Minibinder mutations against a Cyclobacteriaceae plasmid mobilization protein

The target is a plasmid mobilization protein from Cyclobacteriaceae, possibly a single domain of it.

Target sequence: MSNRSTQEYTRRFTLRLTDKEYKYLEKLLQKNTYCQNLSELIRDMIFRKKITINTYDASLHEVKLQLAKIRNELQAIGVNINQITRHFHTAMDSESRLAYAEKIVPHYRKVEDKIQELFTILSQLSRRWSQK

Starting binder sequence: MASKKKKKRKKKIKKIKKKAKKGDKRLERLAELAEEINDVFEPNDDDDDDDDDDWLFDINETIFKVLAAFQKFNKLIAKGKKKKKK

Computed backbone of the complex, before any changes:
Amino acid sequence: MSNRSTQEYTRRFTLRLTDKEYKYLEKLLQKNTYCQNLSELIRDMIFRKKITINTYDASLHEVKLQLAKIRNELQAIGVNINQITRHFHTAMDSESRLAYAEKIVPHYRKVEDKIQELFTILSQLSRRWSQK
Amino acid sequence: MASKKKKKRKKKIKKIKKKAKKGDKRLERLAELAEEINDVFEPNDDDDDDDDDDWLFDINETIFKVLAAFQKFNKLIAKGKKKKKK
């Protein structure tokens, strides 16, 4: 179902312009056959071109899904470490305590790998903009 | 408020890092990484954002909780070593 304006604009920000900047935008608006006001022109300029947040390689939605997966995996690792710690604490013999301590060791690498995935995601977003 | 939370978490991570230097190089490495990502990955005082996904701001807290879990285990091991004296 389409609206007359196609969608509702619910967020607002303000932008201050010099007289020269304003006159330049008005000139572009007069040449533009599709935009009726500066707000439409500015939205067109922003969303028809890629900006610093690069949706070209991954949508913001896809980035959010990747981050949620990493967060969930980190949370699961923390739960596992806490469970191993409880078992170590309650274990009565040295053999059981050693076995539980050994189970902790792989989790260091798992956590490091997930944090490196976070850096990769952030670096990809930043690097792609600076390369143009 | 988000700035206070970020600063408090950063202080806690630094404490974990300092203690890890004494006996757990792997935890020290994780704390260094967590400190770096904490400075980058959590926005401060952002008035133009849509905060419909607070979980983005929680990823650093999740990392801190994992570091704290490792530290708890290391404290248990340290207590056992002192009791044994050999």

All structures here are predicted, and every statement about binding is computed from them rather than measured.

Step 1. Mutating binder Ala69 to Lys and Leu76 to Lys, both in the third helix, is predicted to be deleterious. Ala69 touches target Ile81, and the longer lysine also reaches target Gly78 and Asn82. Lys76 keeps the leucine's contacts with target Phe88 and His89 and adds Thr85. Charge beside nonpolar surface may cost more than the added contact repays. The starting design remains the running best.

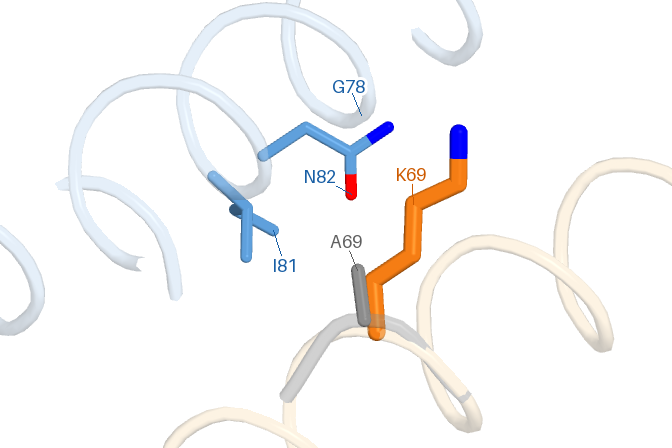
Ala69 to Lys near target Gly78, Ile81 and Asn82, with the old side chain gray, the new one orange and target residues blue. The close-ups each come from a single predicted structure, whose polar contacts are dashed; some don't hold up in repeat predictions, and the text doesn't count them.

Step 2. Ile37 to Leu with Thr62 to Val is predicted to be neutral. Leu37, in the second helix, meets target Leu118 and Phe119 just as isoleucine does. Val62, in the third, stays against target Leu74 and Gln75 and adds Arg71. Both mutations preserve side-chain size, which may explain the tolerance. Neither is kept.

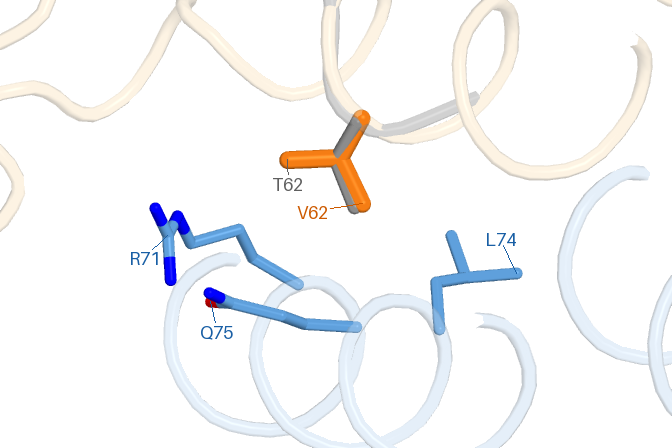
Thr62 to Val beside target Arg71, Leu74 and Gln75.

Step 3. Glu36 to Met, Asp50 to Gln, Asp52 to Thr and Phe73 to Met give a large predicted loss. Met36 only grazes target Phe119, and loop residue Thr52 cannot form the aspartate's salt bridge to target Lys64. Met73 still reaches target Thr85, Phe88, Ala101 and Ile104, but a flexible chain may fill that space less well than a ring. Position 50 has no lasting contact in either form.

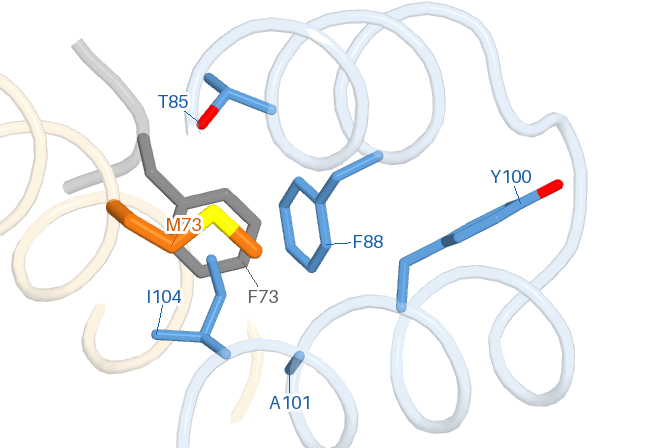
Phe73 to Met among target Thr85, Phe88, Tyr100, Ala101 and Ile104.

Step 4. The calculation strongly disfavors Glu36 to Gly, Leu56 to Ile, Ile63 to Gln and Ala69 to Val. No reliable complex emerges, so only the old contacts offer clues. Gln63 puts a polar amide where isoleucine meets target Leu74 and Ile115, and Gly36 removes a side chain that lies against target Phe119. Ile56 and Val69 add β-branching, which helices tend to dislike, near target Leu67 and Ile81 respectively.

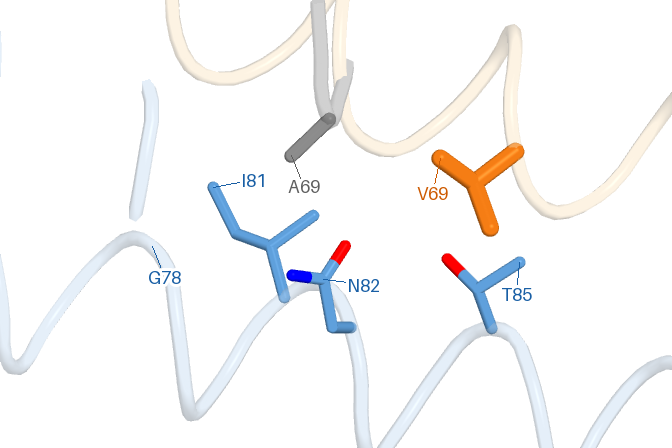
Ala69 to Val, laid onto the earlier pose, near target Gly78, Ile81, Asn82 and Thr85.

Step 5. Leu30 to Ile, Leu33 to Val, Ile37 to Val and Leu56 to Ile are predicted to be highly deleterious, leaving the binder without a dependable placement. The original residues at 30, 33 and 37 form a nonpolar stripe facing target Tyr108, Val111, Glu112, Ile115, Leu118 and Phe119. Shorter side chains and extra β-branching plausibly loosen that fit.

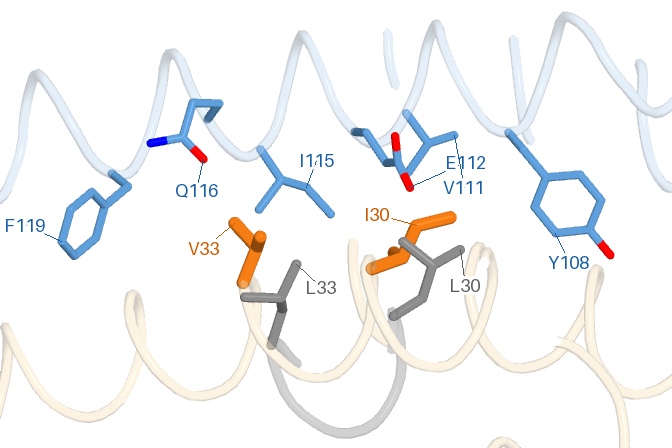
Leu30 to Ile and Leu33 to Val near target Tyr108, Val111, Glu112, Ile115 and Phe119.

Step 6. A large predicted loss follows Asp50 to Glu with Asp58 to Asn, and the binding geometry becomes uncertain. Asp50 has no stable partner, and Asp58, in the third helix, only brushes target Arg71. Removing a negative charge near that arginine could matter, but these contacts do not explain so large an effect.

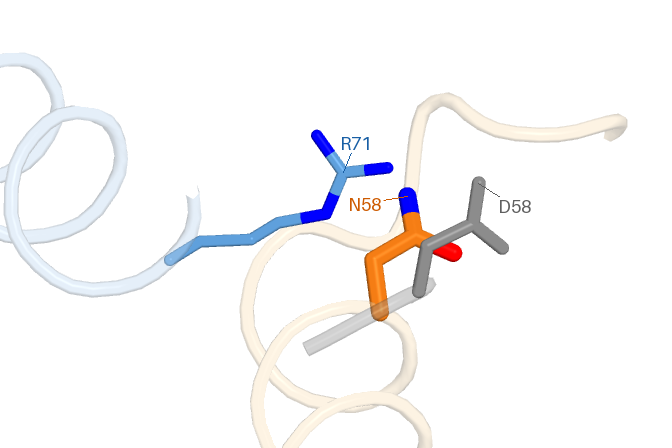
Asp58 to Asn near target Arg71.

Step 7. Ile37 to Leu, Trp55 to Met, Ile59 to Thr and Phe70 to Met are strongly disfavored by the calculation, which settles on no clear complex. Leu37 is tolerated in step 2, so suspicion falls on the others. Together they remove a ring from target Lys64 and Leu67, bring a hydroxyl toward target Arg71 and Leu118, and take another ring from among target Ile81, Ile104, His107, Tyr108 and Val111.

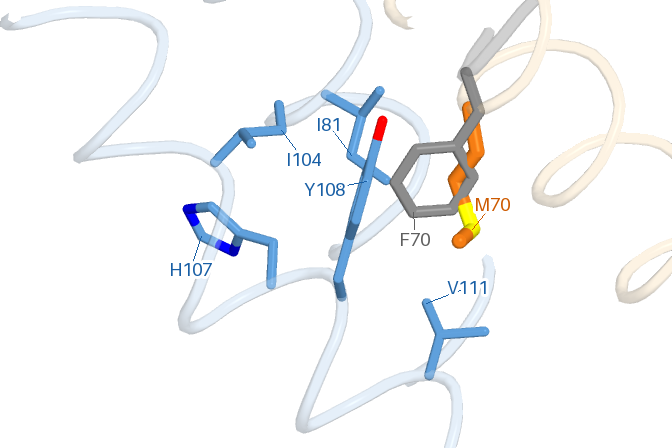
Phe70 to Met among target Ile81, Ile104, His107, Tyr108 and Val111.

Step 8. Arg26 to Trp, Arg29 to Trp, Asp50 to Trp and Phe70 to Asn produce a large predicted loss, with no trustworthy pose. Arg26 lies against target Tyr108, and Arg29 forms a salt bridge to target Glu112 that tryptophan cannot make. Small, polar Asn70 seems a poor match for the phenylalanine's largely hydrophobic site, though its share of the loss is unknown.

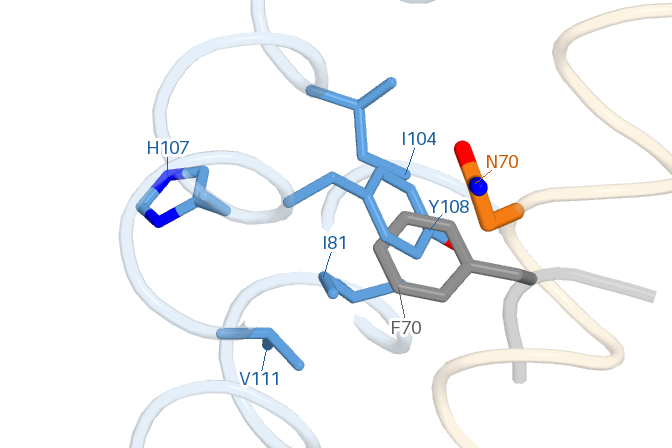
Phe70 to Asn among target Ile81, Ile104, His107, Tyr108 and Val111.

Step 9. Arg29 to Lys with Asp58 to Asn is predicted to be highly deleterious, and the complex is poorly defined. Lysine keeps the positive charge but may pair less well with target Glu112. Asn58 also appears in step 6, which hints that the charge near target Arg71 matters, although that mutation is not tested alone.

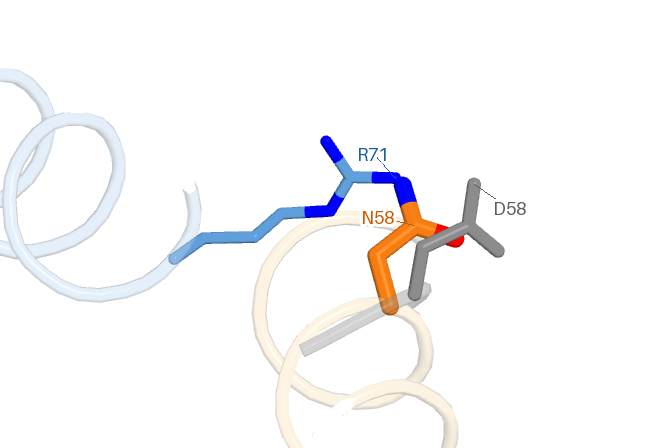
Asp58 to Asn beside target Arg71.

Step 10. For Leu30 to Pro, Glu36 to Phe, Asp49 to Tyr and Ile77 to Asn, the result is a large predicted loss. The binder shifts, and Pro30 touches target Ile115 in place of Tyr108, Val111 and Glu112. Phe36 reaches target Phe119 and Leu122, Asn77 sits closer against target Phe88, and Tyr49 finds no partner. Proline probably distorts the second helix, and binder Asp24 no longer rests against target Tyr108.

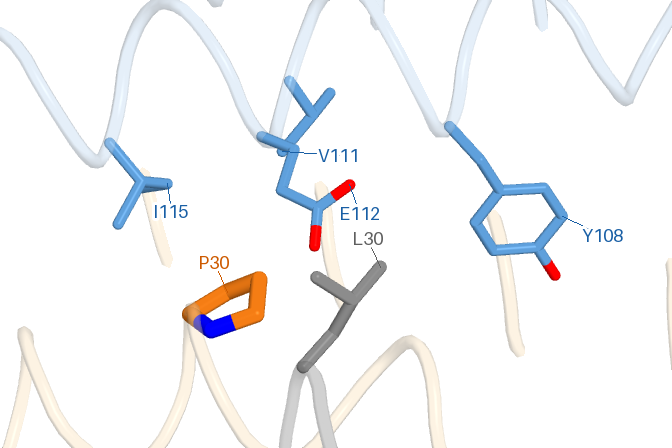
Leu30 to Pro near target Tyr108, Val111, Glu112 and Ile115.

Step 11. The calculation strongly disfavors Arg29 to Met with Trp55 to Phe and cannot place the binder reliably. Uncharged methionine forfeits the salt bridge to target Glu112, while phenylalanine offers a smaller ring to target Lys64 and Leu67. Either could account for the loss.

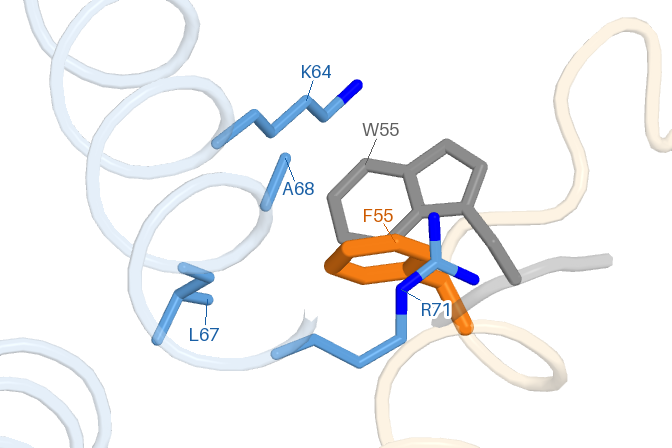
Trp55 to Phe near target Lys64, Leu67, Ala68 and Arg71.

Step 12. Glu42 to Ile with Leu76 to Lys is predicted to be beneficial. Loop residue 42 has no lasting contact before or after, and Lys76 keeps target His89 but leaves Phe88. Binder Leu56 now meets target Leu122, while binder Phe41 moves off it. The contacts do not clearly explain the gain, but the tolerance of Lys76 suggests that Lys69 is the liability in step 1. Both mutations enter the new running best.

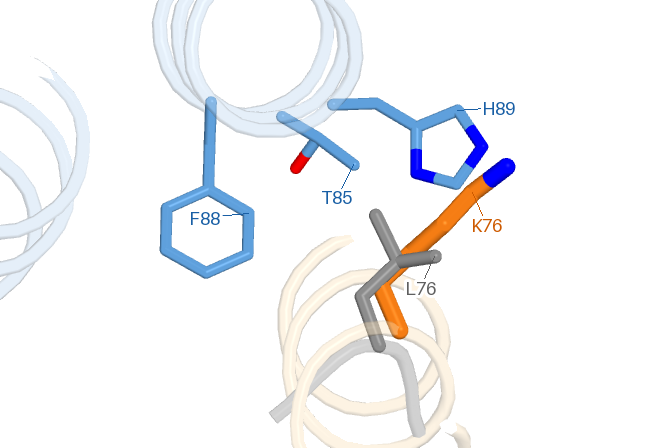
Leu76 to Lys beside target Thr85, Phe88 and His89.

Step 13. Phe41 to Val and Ile63 to Leu bring a large predicted loss. Position 41 has no stable contact in either form, and Leu63 still meets target Leu74 and Ile115. The pose shifts, however: binder Asn74 replaces Asp24 as the hydrogen-bond partner of target Tyr108, and binder Leu56 leaves target Leu122. A different shape at 63, or lost internal support at 41, could be responsible.

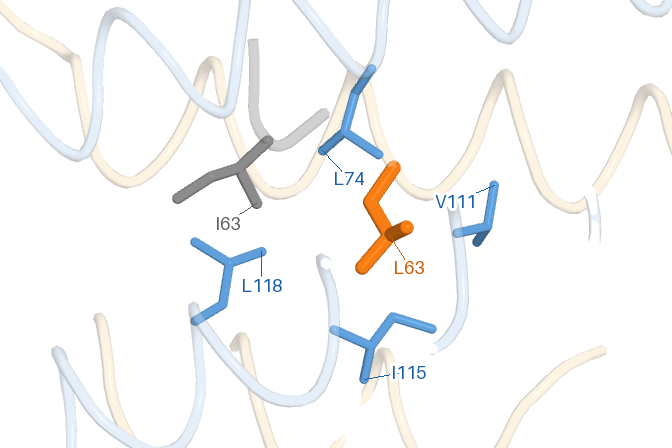
Ile63 to Leu, with the old binder laid onto the new pose, near target Leu74, Val111, Ile115 and Leu118.

Step 14. Arg26 to Lys, Leu27 to Phe, Val66 to Asn and Lys76 to Leu are predicted to be highly deleterious, yielding no credible complex. Arg26 touches target Val105 and Tyr108, Leu27 skims that tyrosine, and Leu76 restores the starting residue near target His89. Asn66 is a plausible culprit, since it puts a polar group where valine meets target Leu74 and Val111.

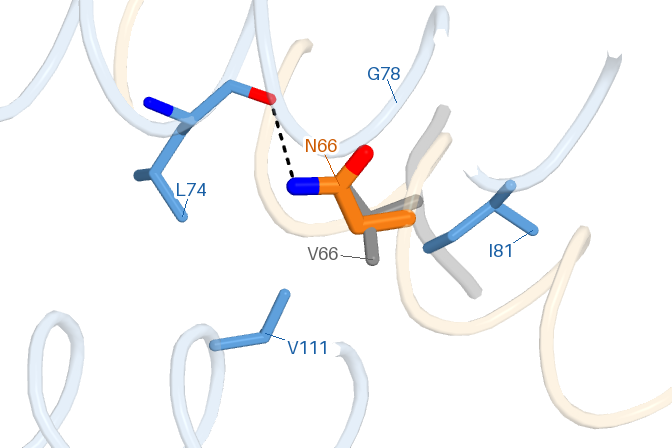
Val66 to Asn near target Leu74, Gly78, Ile81 and Val111.

Step 15. Glu36 to Asp with Phe73 to His is disfavored by the calculation. Asp36 stays against target Phe119. His73 keeps target Ile104, adds Ile84 and hydrogen-bonds to Thr85, but loses Phe88 and Ala101. The new hydrogen bond may not make up for the lost nonpolar contact.

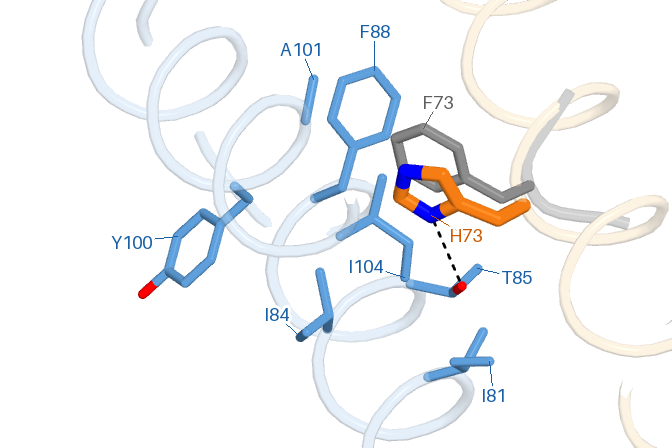
Phe73 to His near target Ile84, Thr85, Phe88, Ala101 and Ile104.

Step 16. A large predicted loss accompanies Leu33 to Ile with Ile37 to Met. Ile33 retains target Glu112 and Ile115, while Met37 retains target Leu118 and Phe119 and adds Leu122. Binder Asp24 no longer lies against target Tyr108, but the contacts otherwise say little about why the loss is so great.

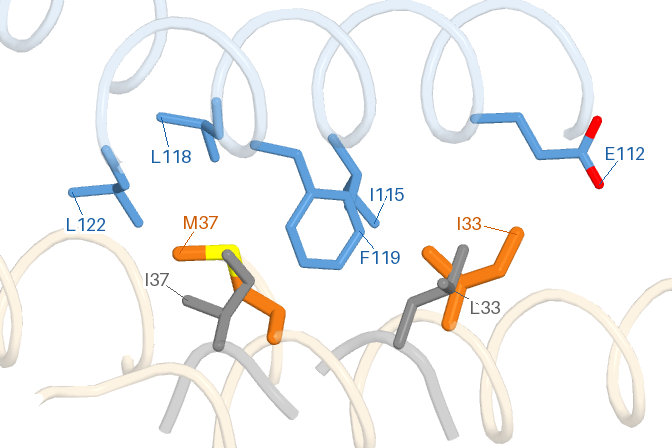
Ile37 to Met and Leu33 to Ile near target Glu112, Ile115, Leu118, Phe119 and Leu122.

Step 17. Arg26 to Asp, Leu27 to Tyr, Thr62 to Arg and Phe70 to Trp are strongly disfavored by the calculation, and the pose is unresolved. Asp26 shortens a side chain that reaches target Val105 and Tyr108, while Tyr27 and Trp70 may crowd that same tyrosine. Arg62 replaces a compact residue against target Leu74 and Gln75 and could repel target Arg71.

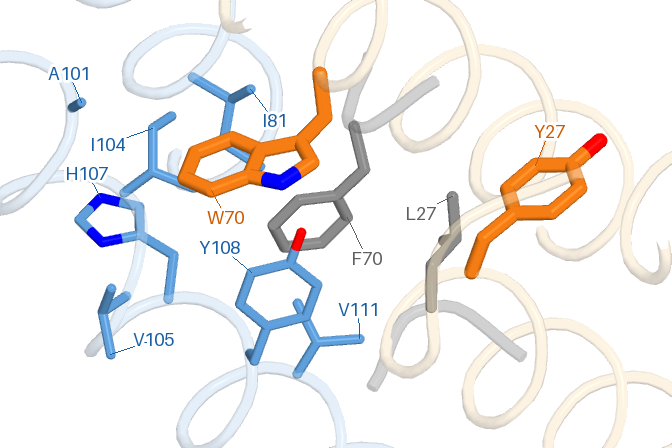
Phe70 to Trp and Leu27 to Tyr, laid onto the earlier pose, near target Ile81, Ile104, His107, Tyr108 and Val111.

Step 18. Ile37 to Leu, Asp50 to Asn, Ile59 to Val and Gly80 to Leu give a predicted gain. Leu37 keeps target Leu118 and Phe119, Val59 keeps target Leu67, Arg71 and Leu118, and Asn50 stays clear of the interface. Leu80 reaches target Arg97, which glycine does not, and may also stabilize the third helix. Binder Trp55 gains target Leu60 and Val63, and binder Leu56 gains target Leu67, suggesting a closer fit. No mutation can be credited alone, and all four are carried forward.

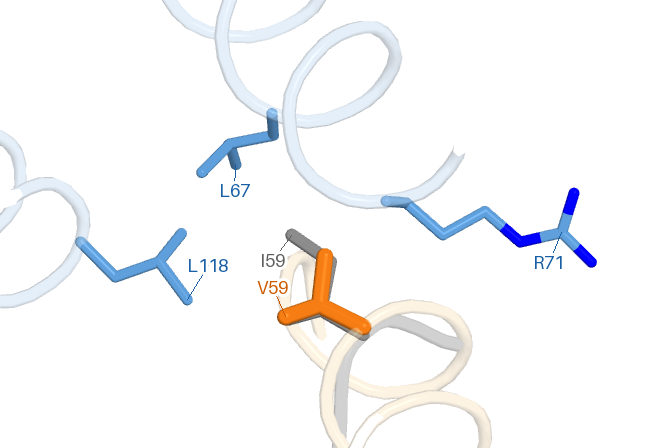
Ile59 to Val beside target Leu67, Arg71 and Leu118.

The overall best design combines the mutations of steps 12 and 18. It has a confidently modelled interface and is predicted to bind better than the starting design.

Final binder sequence: MASKKKKKRKKKIKKIKKKAKKGDKRLERLAELAEELNDVFIPNDDDDDNDDDDWLFDVNETIFKVLAAFQKFNKKIAKLKKKKKK

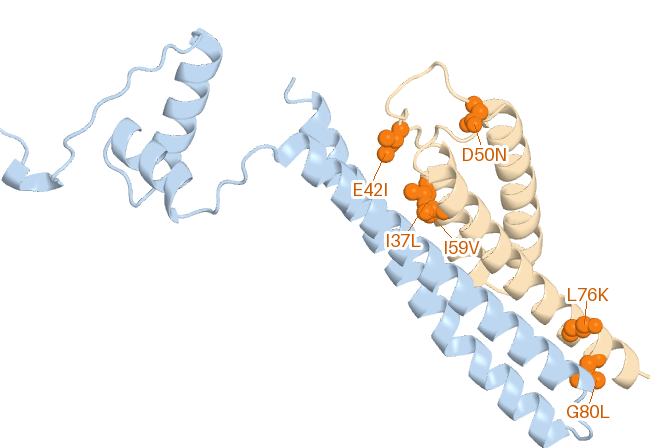
The whole final complex, with the target pale blue, the binder pale orange and side chains that differ from the start as orange spheres.

The predictions favor a binder that lays two helices along this target's long, mostly hydrophobic helical face. In the second helix, leucines at 30, 33 and 37 cover the stretch from target Tyr108 to Phe119. In the third, compact nonpolar residues at 59, 63 and 66 meet target Leu67, Leu74, Val111, Ile115 and Leu118, and a small Ala69 faces target Ile81. Aromatic rings are favored at three sites: Trp55 by target Leu60 to Leu67, Phe70 between target Ile81 and Tyr108, and Phe73 by target Phe88 and Ile104.

Around this core, the favored design pairs binder Asp24 with target Tyr108 and binder Arg29 with target Glu112, and it retains Asp58 near target Arg71. It also accommodates Ile42 by target Leu122, Lys76 by target Phe88 and Leu80 by target Arg97.

The predictions argue against polar residues in the hydrophobic core, replacing the three rings, and proline or added β-branching at 30 and 33. Even conservative swaps can accompany large predicted losses. Because every step combines mutations, these preferences for individual positions remain inferences.